Scientist: A lone tryptophan sits on a strand in this site, among helices and loops. The target is a Tyr recombinase domain-containing protein from Vibrionaceae, with this sequence: MLSNQRLSSRKSLYLITSRTGVFTFRWNLRVNGKHHQPTLSLKTRDYLQAVKLASEIAIRIQQITLPTLEDIKSIYSDFKGSQSKKALLLQSIDISNHLTDLSIKSQTEYRNCWNSFVSALSVSTTLDSVRQSHIEQWKKTQTCSLTTMKKKLRLLSSCFGRVGHKVEQDWFKIAVEKTPVRPKRAITKQELEKLLKATQCYKKSKDEWKYYLPRIAALTGCRLNEIAQLRVCDVHLGNEPTLNINDDHDDKKLKNSSSKRVLPVTAPLLNLLSELIAGRGKNEHLFYLPYSKQNGYAGKPSKYFSELLKSLDIKGVSFHSLRHYVVTELFNAGVKEELIGSLMGHSVGKLTTGKIYLSGFSYSNKNNALNILGVGFF

The starting design is a two-helix minibinder of 67 residues: DVKRKRFYLEYMFEDFVYDFEEFLDSLKEAGGPPTPEENEELAEFQAQLLEYIKEFKEIKKLEEAEQ

Here is the predicted structure of the unmutated complex.
Amino acid sequence: MLSNQRLSSRKSLYLITSRTGVFTFRWNLRVNGKHHQPTLSLKTRDYLQAVKLASEIAIRIQQITLPTLEDIKSIYSDFKGSQSKKALLLQSIDISNHLTDLSIKSQTEYRNCWNSFVSALSVSTTLDSVRQSHIEQWKKTQTCSLTTMKKKLRLLSSCFGRVGHKVEQDWFKIAVEKTPVRPKRAITKQELEKLLKATQCYKKSKDEWKYYLPRIAALTGCRLNEIAQLRVCDVHLGNEPTLNINDDHDDKKLKNSSSKRVLPVTAPLLNLLSELIAGRGKNEHLFYLPYSKQNGYAGKPSKYFSELLKSLDIKGVSFHSLRHYVVTELFNAGVKEELIGSLMGHSVGKLTTGKIYLSGFSYSNKNNALNILGVGFF
Amino acid sequence: DVKRKRFYLEYMFEDFVYDFEEFLDSLKEAGGPPTPEENEELAEFQAQLLEYIKEFKEIKKLEEAEQ
Repeated sequence: MLSNQRLSSRKSLYLITSRTGVFTFRWNLRVNGKHHQPTLSLKTRDYLQAVKLASEIAIRIQQITLPTLEDIKSIYSDFKGSQSKKALLLQSIDISNHLTDLSIKSQTEYRNCWNSFVSALSVSTTLDSVRQSHIEQWKKTQTCSLTTMKKKLRLLSSCFGRVGHKVEQDWFKIAVEKTPVRPKRAITKQELEKLLKATQCYKKSKDEWKYYLPRIAALTGCRLNEIAQLRVCDVHLGNEPTLNINDDHDDKKLKNSSSKRVLPVTAPLLNLLSELIAGRGKNEHLFYLPYSKQNGYAGKPSKYFSELLKSLDIKGVSFHSLRHYVVTELFNAGVKEELIGSLMGHSVGKLTTGKIYLSGFSYSNKNNALNILGVGFF
Repeated sequence: DVKRKRFYLEYMFEDFVYDFEEFLDSLKEAGGPPTPEENEELAEFQAQLLEYIKEFKEIKKLEEAEQ
């Protein structure tokens, strides 16, 4: 019930939806004071396919310094042409049609290489489904010298270029077998304990953000920059203490209106926040961090925690994995999905911009849920 | 239990897409082409996206088998 509607209703990666539910990519461009919003229909109602296509287009645009409207339209034209080729089964491609500029001897070598590659794969493999693992699968079927294998890899790479499918150059190198790149996972409790111990020494130092940022993230699930950008006035102490996640200053960044939220402050979080705000004025930052337009306040902390996690031999995680940890703990404790979404600033249920309602959930309900966090650590 | 796995996968994917777009927006704000390190990060985002797509296909098969 919630899964398909939730995914299909998202507006991310420059996507908009037509009245028929077909996804369209829209890029915002300002040239000489004029706004342009060139669009490209992705011709799909499948959100996951739309996200994949949108990311490919956006990455290509980003490769151009100060792209012009014509640059974007050229990229769109290339994608229109390649979409029909991406749907093709590999076995249906007549590679000979793409080799006509070569000598007959070269055409034979390219054709034999291509055919051996296609033969090593499932008959259902499409051009757009080809990944490095398919190249590695094919390599395992080849009984030839290293020198011959290098030649075959160059020929195969050229064949993909000739059919108009862009592939990574490193797919065609002789390489040690790689493990797949996995999505970033939630940090475990044991790993969180290591991180907290490693940062304990910074509590009374000029680098106290190293101590407080991971602890606040583990107690709230807030994103790194949401915490790093906080000011004293965002913390409200009293009978029902709150932490206000907002974008009320020019140096604050939030993704969308659903990211605005008011969180209850649990007892361990109250201890942390009370220490940070003591003796400070309302408009002072909780943390003295460098600001950049590109990264907000998160640039320095993000780099630090990435390096720290590597030094602790904690792989497959980032600082953001603390947010995944919070979701996991709340979910495993039986907290309702709608309440988790409300706490985390997701678009589950309706949260209104500038009027952060605890929609359908009391301060007490939210506080009880957050009290699940930090047991045994704080 | 398949429904629980789908909820968790969707939640993780929502956060992933947020991070991916935020990174792309930061590159757009910087105005130049990505550095080699930033291009490596883009490749990691794309690889993770493909793994998510694979996981969604796998969970759909499990859901169909339970019907």

Colleague: The structures and the direction of every change in binding are computed predictions, with no measurement to confirm them. Each mutant is built on the best design so far, the incumbent, and compared with it.

Scientist: How does p.Lys57Glu, late in the binder's second helix, fare?

Colleague: It ranks higher and becomes the incumbent. Neither lysine nor glutamate holds a steady target contact here, so no direct interaction explains the gain. Elsewhere, binder Tyr11 now rests against target Val348, and binder Glu38 hydrogen bonds to target Gln294. Reversing the charge may suit the neighbourhood of target Arg131.

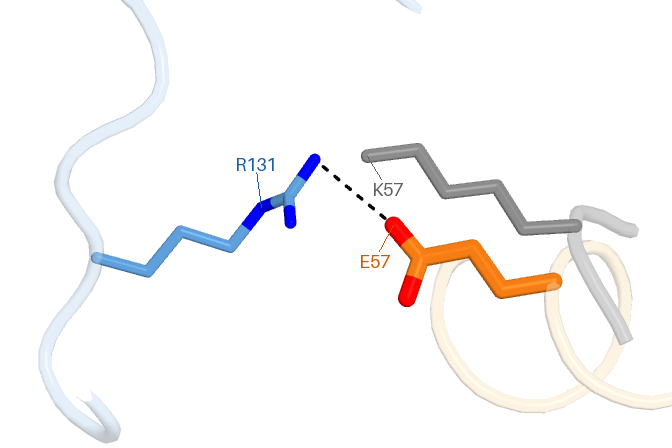
The p.Lys57Glu site with target Arg131, showing the old side chain in gray, the new one in orange and the target in blue. Throughout, dashed lines are the polar contacts of just the one model drawn; only those that persist from model to model count as bonds in the text.

Scientist: What about p.Asp25Gln, in the first helix?

Colleague: It ranks about level, so the incumbent stays. Aspartate lies against target Tyr14, hydrogen bonds to it and forms a salt bridge with target Lys255. Neutral glutamine keeps only the hydrogen bond, which suggests the salt bridge is dispensable.

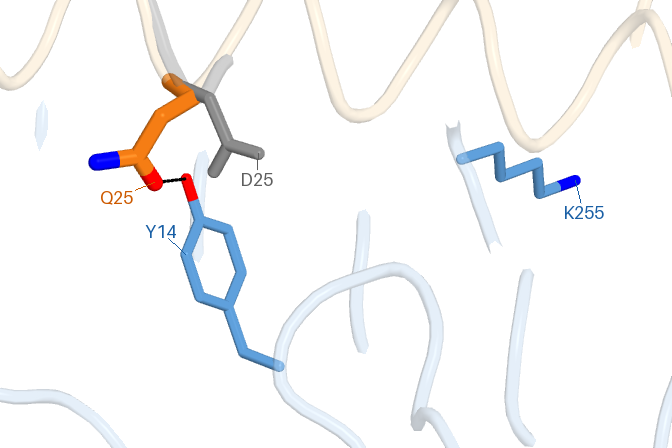
The p.Asp25Gln site with target Tyr14 and Lys255.

Scientist: And p.Gln48Asp, in the second helix?

Colleague: The ranking hardly moves, and glutamine is retained. Both side chains sit against target Pro183, a contact that seems indifferent to the shorter reach and added charge.

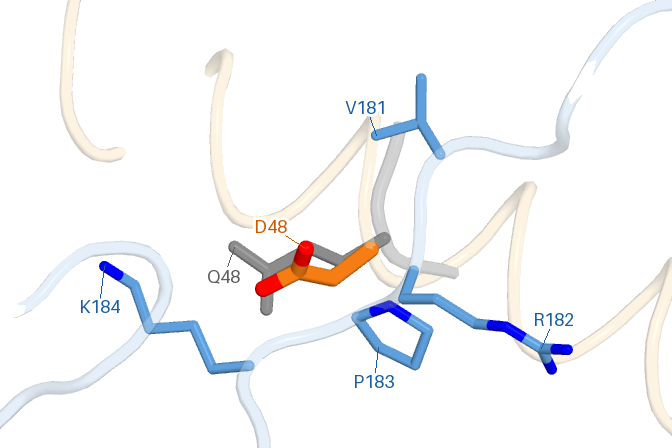
The p.Gln48Asp site with target Val181, Arg182, Pro183 and Lys184.

Scientist: Back in the first helix, what does p.Asp25Asn do?

Colleague: It roughly ties with the incumbent and is set aside. Asparagine preserves aspartate's shape, along with the packing and hydrogen bond to target Tyr14, but loses the salt bridge to target Lys255. Both amides imply that the charge here adds little.

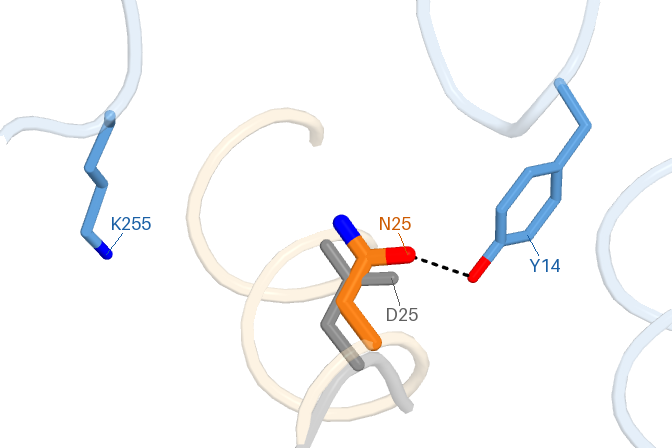
The p.Asp25Asn site with target Tyr14 and Lys255.

Scientist: How does p.Tyr11Val, earlier in that helix, compare?

Colleague: It scores about the same, so tyrosine stays. The ring touches target Glu337, His346 and Val348, and its hydroxyl bonds to the backbone of Glu337. Valine gives up Glu337 but keeps the others and meets target Val327, so nonpolar packing may compensate.

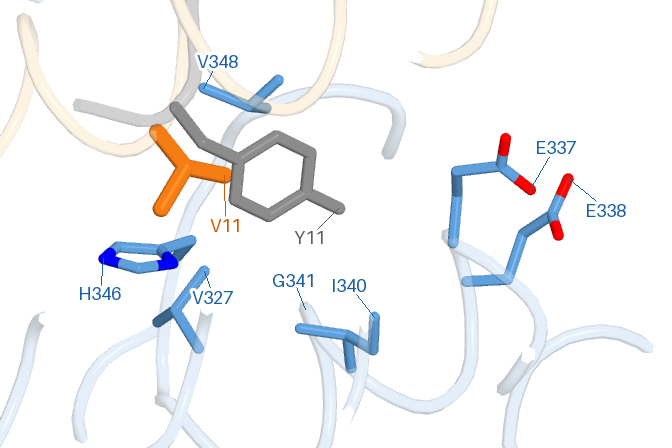
The p.Tyr11Val site with target Val327, Glu337, His346 and Val348.

Scientist: And next door, p.Glu10Asp?

Colleague: There is no clear difference, and the mutation is dropped. Glutamate reaches target Leu351, whereas aspartate, a carbon shorter, finds no lasting partner. That contact appears to contribute little.

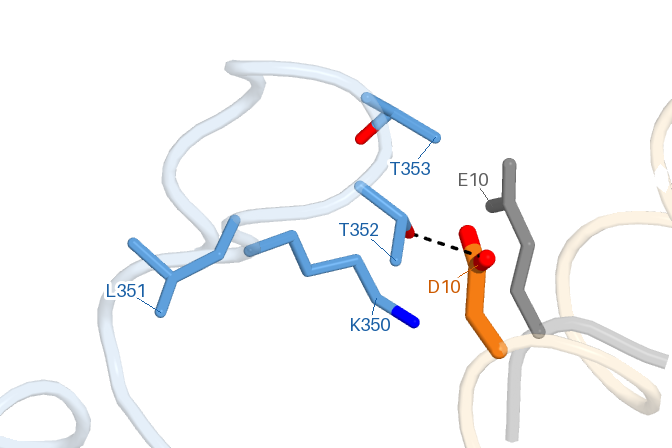
The p.Glu10Asp site with target Lys350, Leu351, Thr352 and Thr353.

Scientist: A turn further along, what happens with p.Glu14Ser?

Colleague: It ranks alongside the incumbent, which keeps its place. Glutamate lies against target His346 and Ser347, while the small serine hydrogen bonds to His346. Trading packing for a polar contact looks about even.

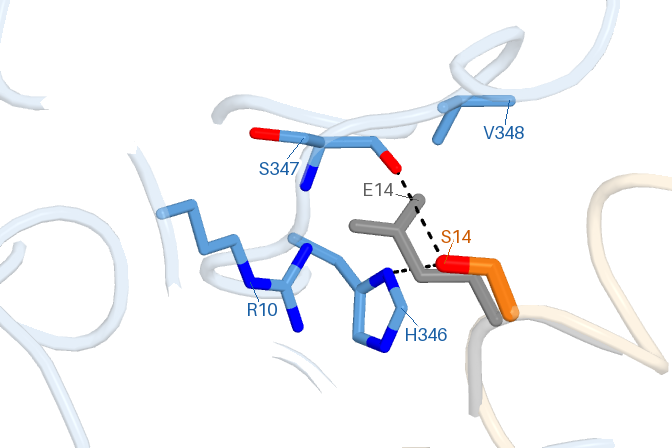
The p.Glu14Ser site with target Arg10, His346, Ser347 and Val348.

Scientist: Where does p.Lys28Glu, near the end of the first helix, land?

Colleague: It scores below the incumbent, so lysine stays. Lysine lies along that tryptophan, target Trp27, and donates a hydrogen bond to the backbone of target Asn28. Glutamate cannot donate such a bond, which may matter. However, the mutant cannot be placed reliably on the target, so its contacts are unknown.

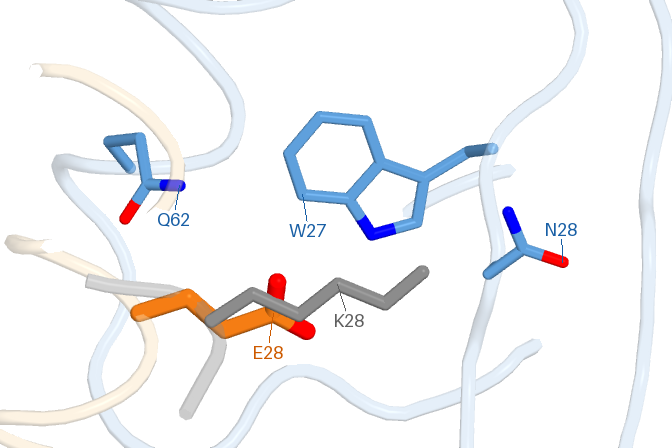
The p.Lys28Glu site with target Trp27, Asn28 and Gln62.

Scientist: What about p.Ser26Gln with p.Glu51Gln, one in each helix?

Colleague: Together they leave the ranking essentially unchanged, and neither is kept. Binder position 26 touches target Gln294 before and after, and position 51 likewise stays against target Pro183. These polar swaps seem to preserve what the originals do.

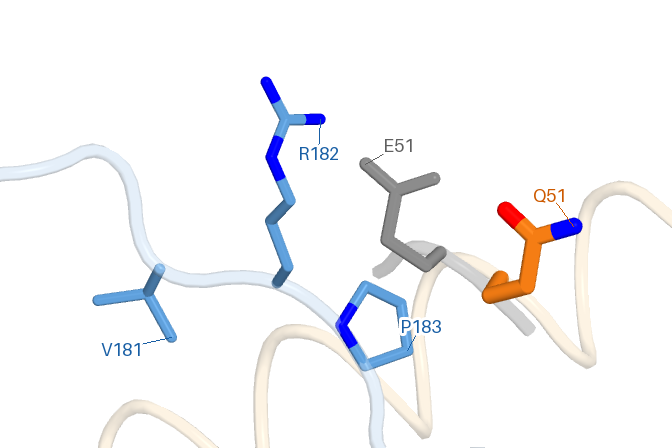
The p.Glu51Gln site with target Val181, Arg182 and Pro183.

Scientist: How does p.Leu50Lys, in the second helix, do?

Colleague: It comes out about even, and the incumbent stands. Leucine leans on target Lys52, while the new lysine has no steady partner. The leucine's packing therefore seems to be worth little.

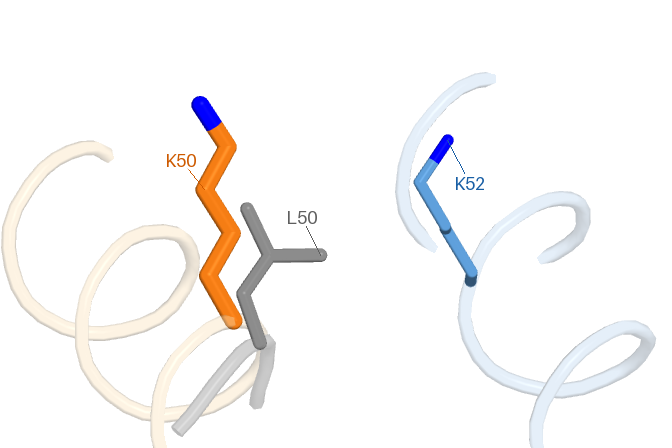
The p.Leu50Lys site with target Lys52.

Scientist: And p.Leu50Asp at the same position?

Colleague: That ranks far higher and joins p.Lys57Glu in the incumbent. Aspartate exchanges the packing on target Lys52 for a salt bridge with target Arg131 and a hydrogen bond to target His134. Binder Glu21 also gains salt bridges to target Arg10 and Lys255. Since lysine removes the leucine without benefit, the likely cause is a carboxylate meeting complementary partners.

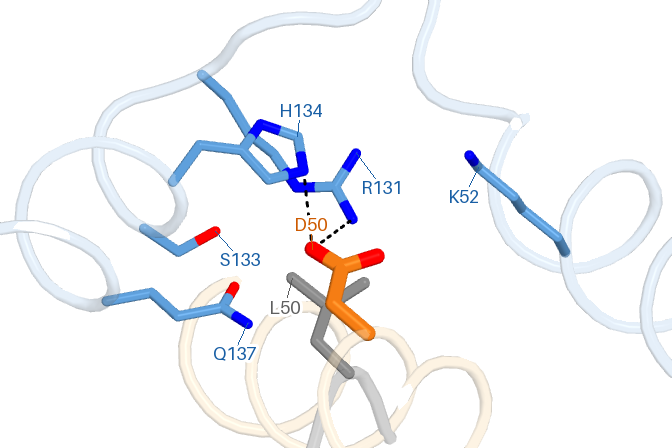
The p.Leu50Asp site with target Lys52, Arg131 and His134.

Scientist: What does p.Asn39Gly do, early in the second helix?

Colleague: The mutant ranks lower and is discarded. Asparagine hydrogen bonds to target Gln63, and glycine has no side chain to replace that link. Its flexibility also tends to weaken helices, so either effect could contribute.

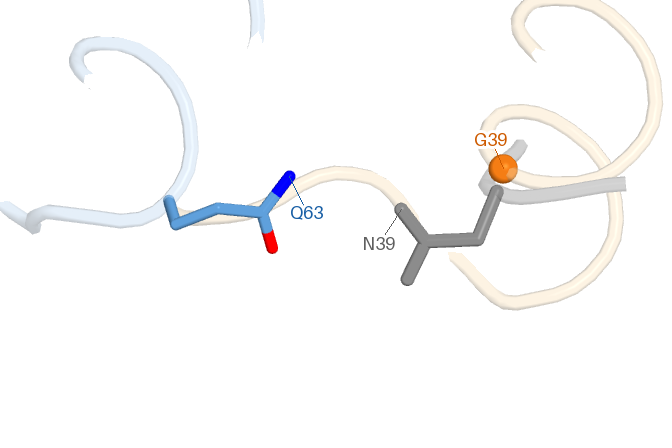
The p.Asn39Gly site with target Gln63.

Scientist: And p.Ala47Thr, midway along that helix?

Colleague: It scores below the incumbent, so alanine remains. Alanine only grazes target Ser133 and Val181, whereas threonine hydrogen bonds to the backbone of Ser133 and meets target Gln137. Those added contacts don't explain the drop. Threonine's branched side chain may suit the helix less well, and binder Glu21 also loses its salt bridge to target Lys255.

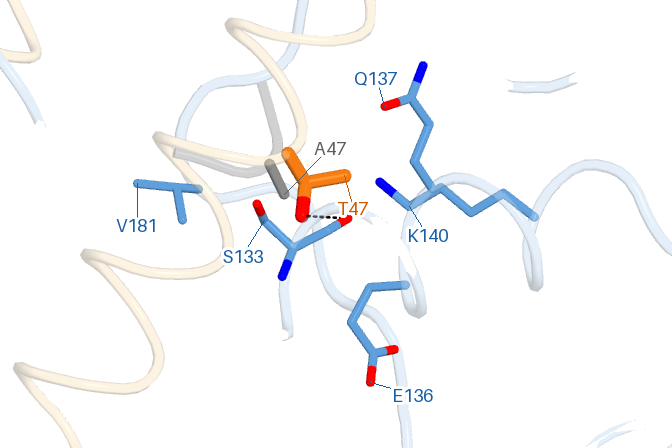
The p.Ala47Thr site with target Ser133, Gln137, Lys140 and Val181.

Scientist: How about p.Tyr11Phe with p.Phe20Gly, both in the first helix?

Colleague: The pair ranks far lower, and neither is adopted. At binder position 11, phenylalanine keeps target His346 and trades target Val348 for Val327 and Met344. Binder Phe20 nestles among target Leu13, Ser55 and Ile59, but glycine merely brushes Leu13. Since position 11 tolerates valine, losing the ring at 20 is the likelier cause, though no mutant isolates it.

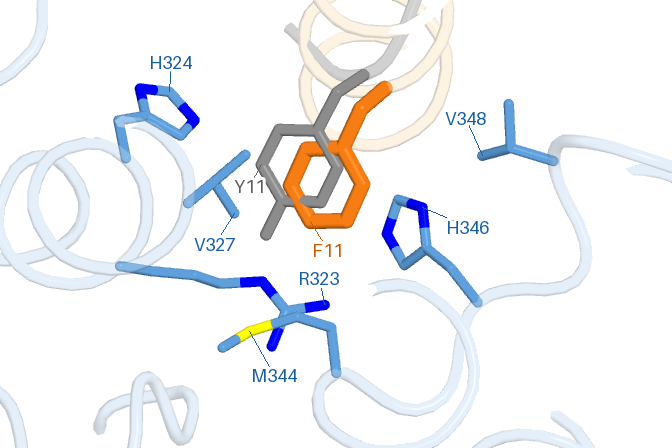
The p.Tyr11Phe site with target Val327, Met344, His346 and Val348.

Scientist: In the same helix, what comes of p.Phe7Lys with p.Tyr18Asp?

Colleague: This mutant scores above the incumbent, and both mutations are carried forward. Binder Phe7 touches target Glu337 and Val348, while lysine lies against Glu337 and target Phe331. Binder Tyr18 rests on target Arg223 and Lys255; aspartate keeps Lys255 and forms a salt bridge with Arg223. Binder Arg4 also gains contacts around target Val335. An acid plausibly suits the basic pair, but the credit cannot be divided between the mutations.

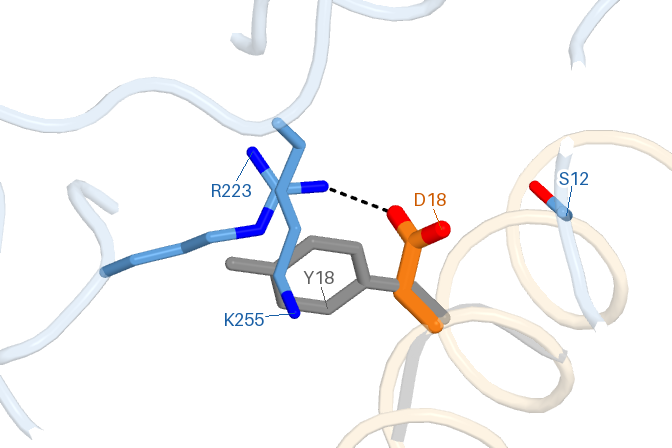
The p.Tyr18Asp site with target Ser12, Arg223 and Lys255.

Scientist: And p.Asp18Thr with p.Asp50Pro, one in each helix?

Colleague: They score far below the incumbent, so both aspartates stay. Threonine still touches target Arg223 and Lys255 but cannot form the salt bridge. Proline loses the links to target Arg131 and His134 and may distort the second helix. Lost charge pairing and backbone strain could both contribute.

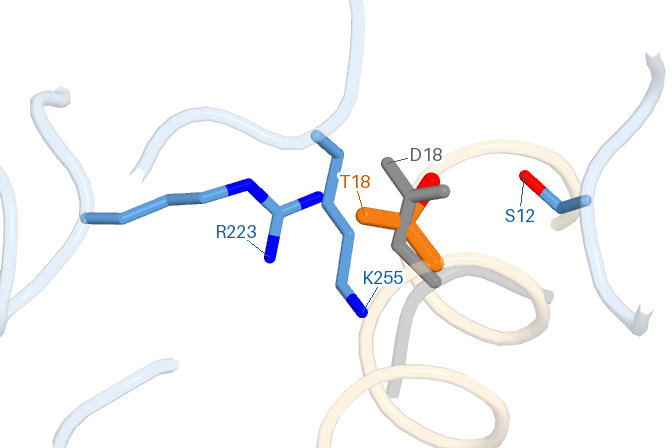
The p.Asp18Thr site with target Ser12, Arg223 and Lys255.

Scientist: Which design ranks highest overall?

Colleague: The one carrying p.Phe7Lys, p.Tyr18Asp, p.Leu50Asp and p.Lys57Glu. It ranks far higher than the start, and its interface is predicted with confidence. Its sequence is: DVKRKRKYLEYMFEDFVDDFEEFLDSLKEAGGPPTPEENEELAEFQAQLDEYIKEFEEIKKLEEAEQ

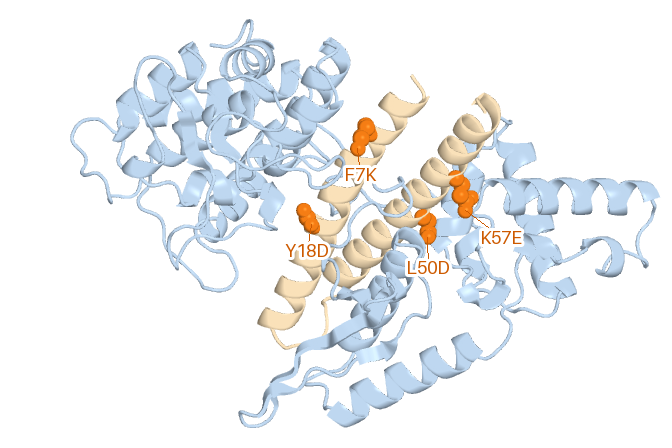
The whole final complex, with the target in pale blue, the binder in pale orange and the side chains that differ from the start as orange spheres.

Scientist: So what does this target want from a binder?

Colleague: The predictions favor well-placed acids facing its basic residues. The clearest case is binder Asp50, beside target Arg131 and His134. Binder Asp18 joins Asp15 at target Arg223, though its benefit is seen only together with Lys7. Binder Glu57 is also favored, and in the final model it reaches target Ser122 and Val123. Placement seems essential, since an added acid does nothing clear at binder position 48.

They also favor keeping a large nonpolar side chain at binder position 20, against target Leu13 and Ile59, along with binder Lys28 beside target Trp27, binder Asn39 bonded to target Gln63, and a small alanine at binder position 47. Binder positions 10, 11, 14, 25, 26, 48 and 51 tolerate at least some substitution. The predictions argue against glutamate at 28, glycine at 39 and threonine at 47 and, on the evidence of paired mutations only, against glycine at 20 and proline at 50.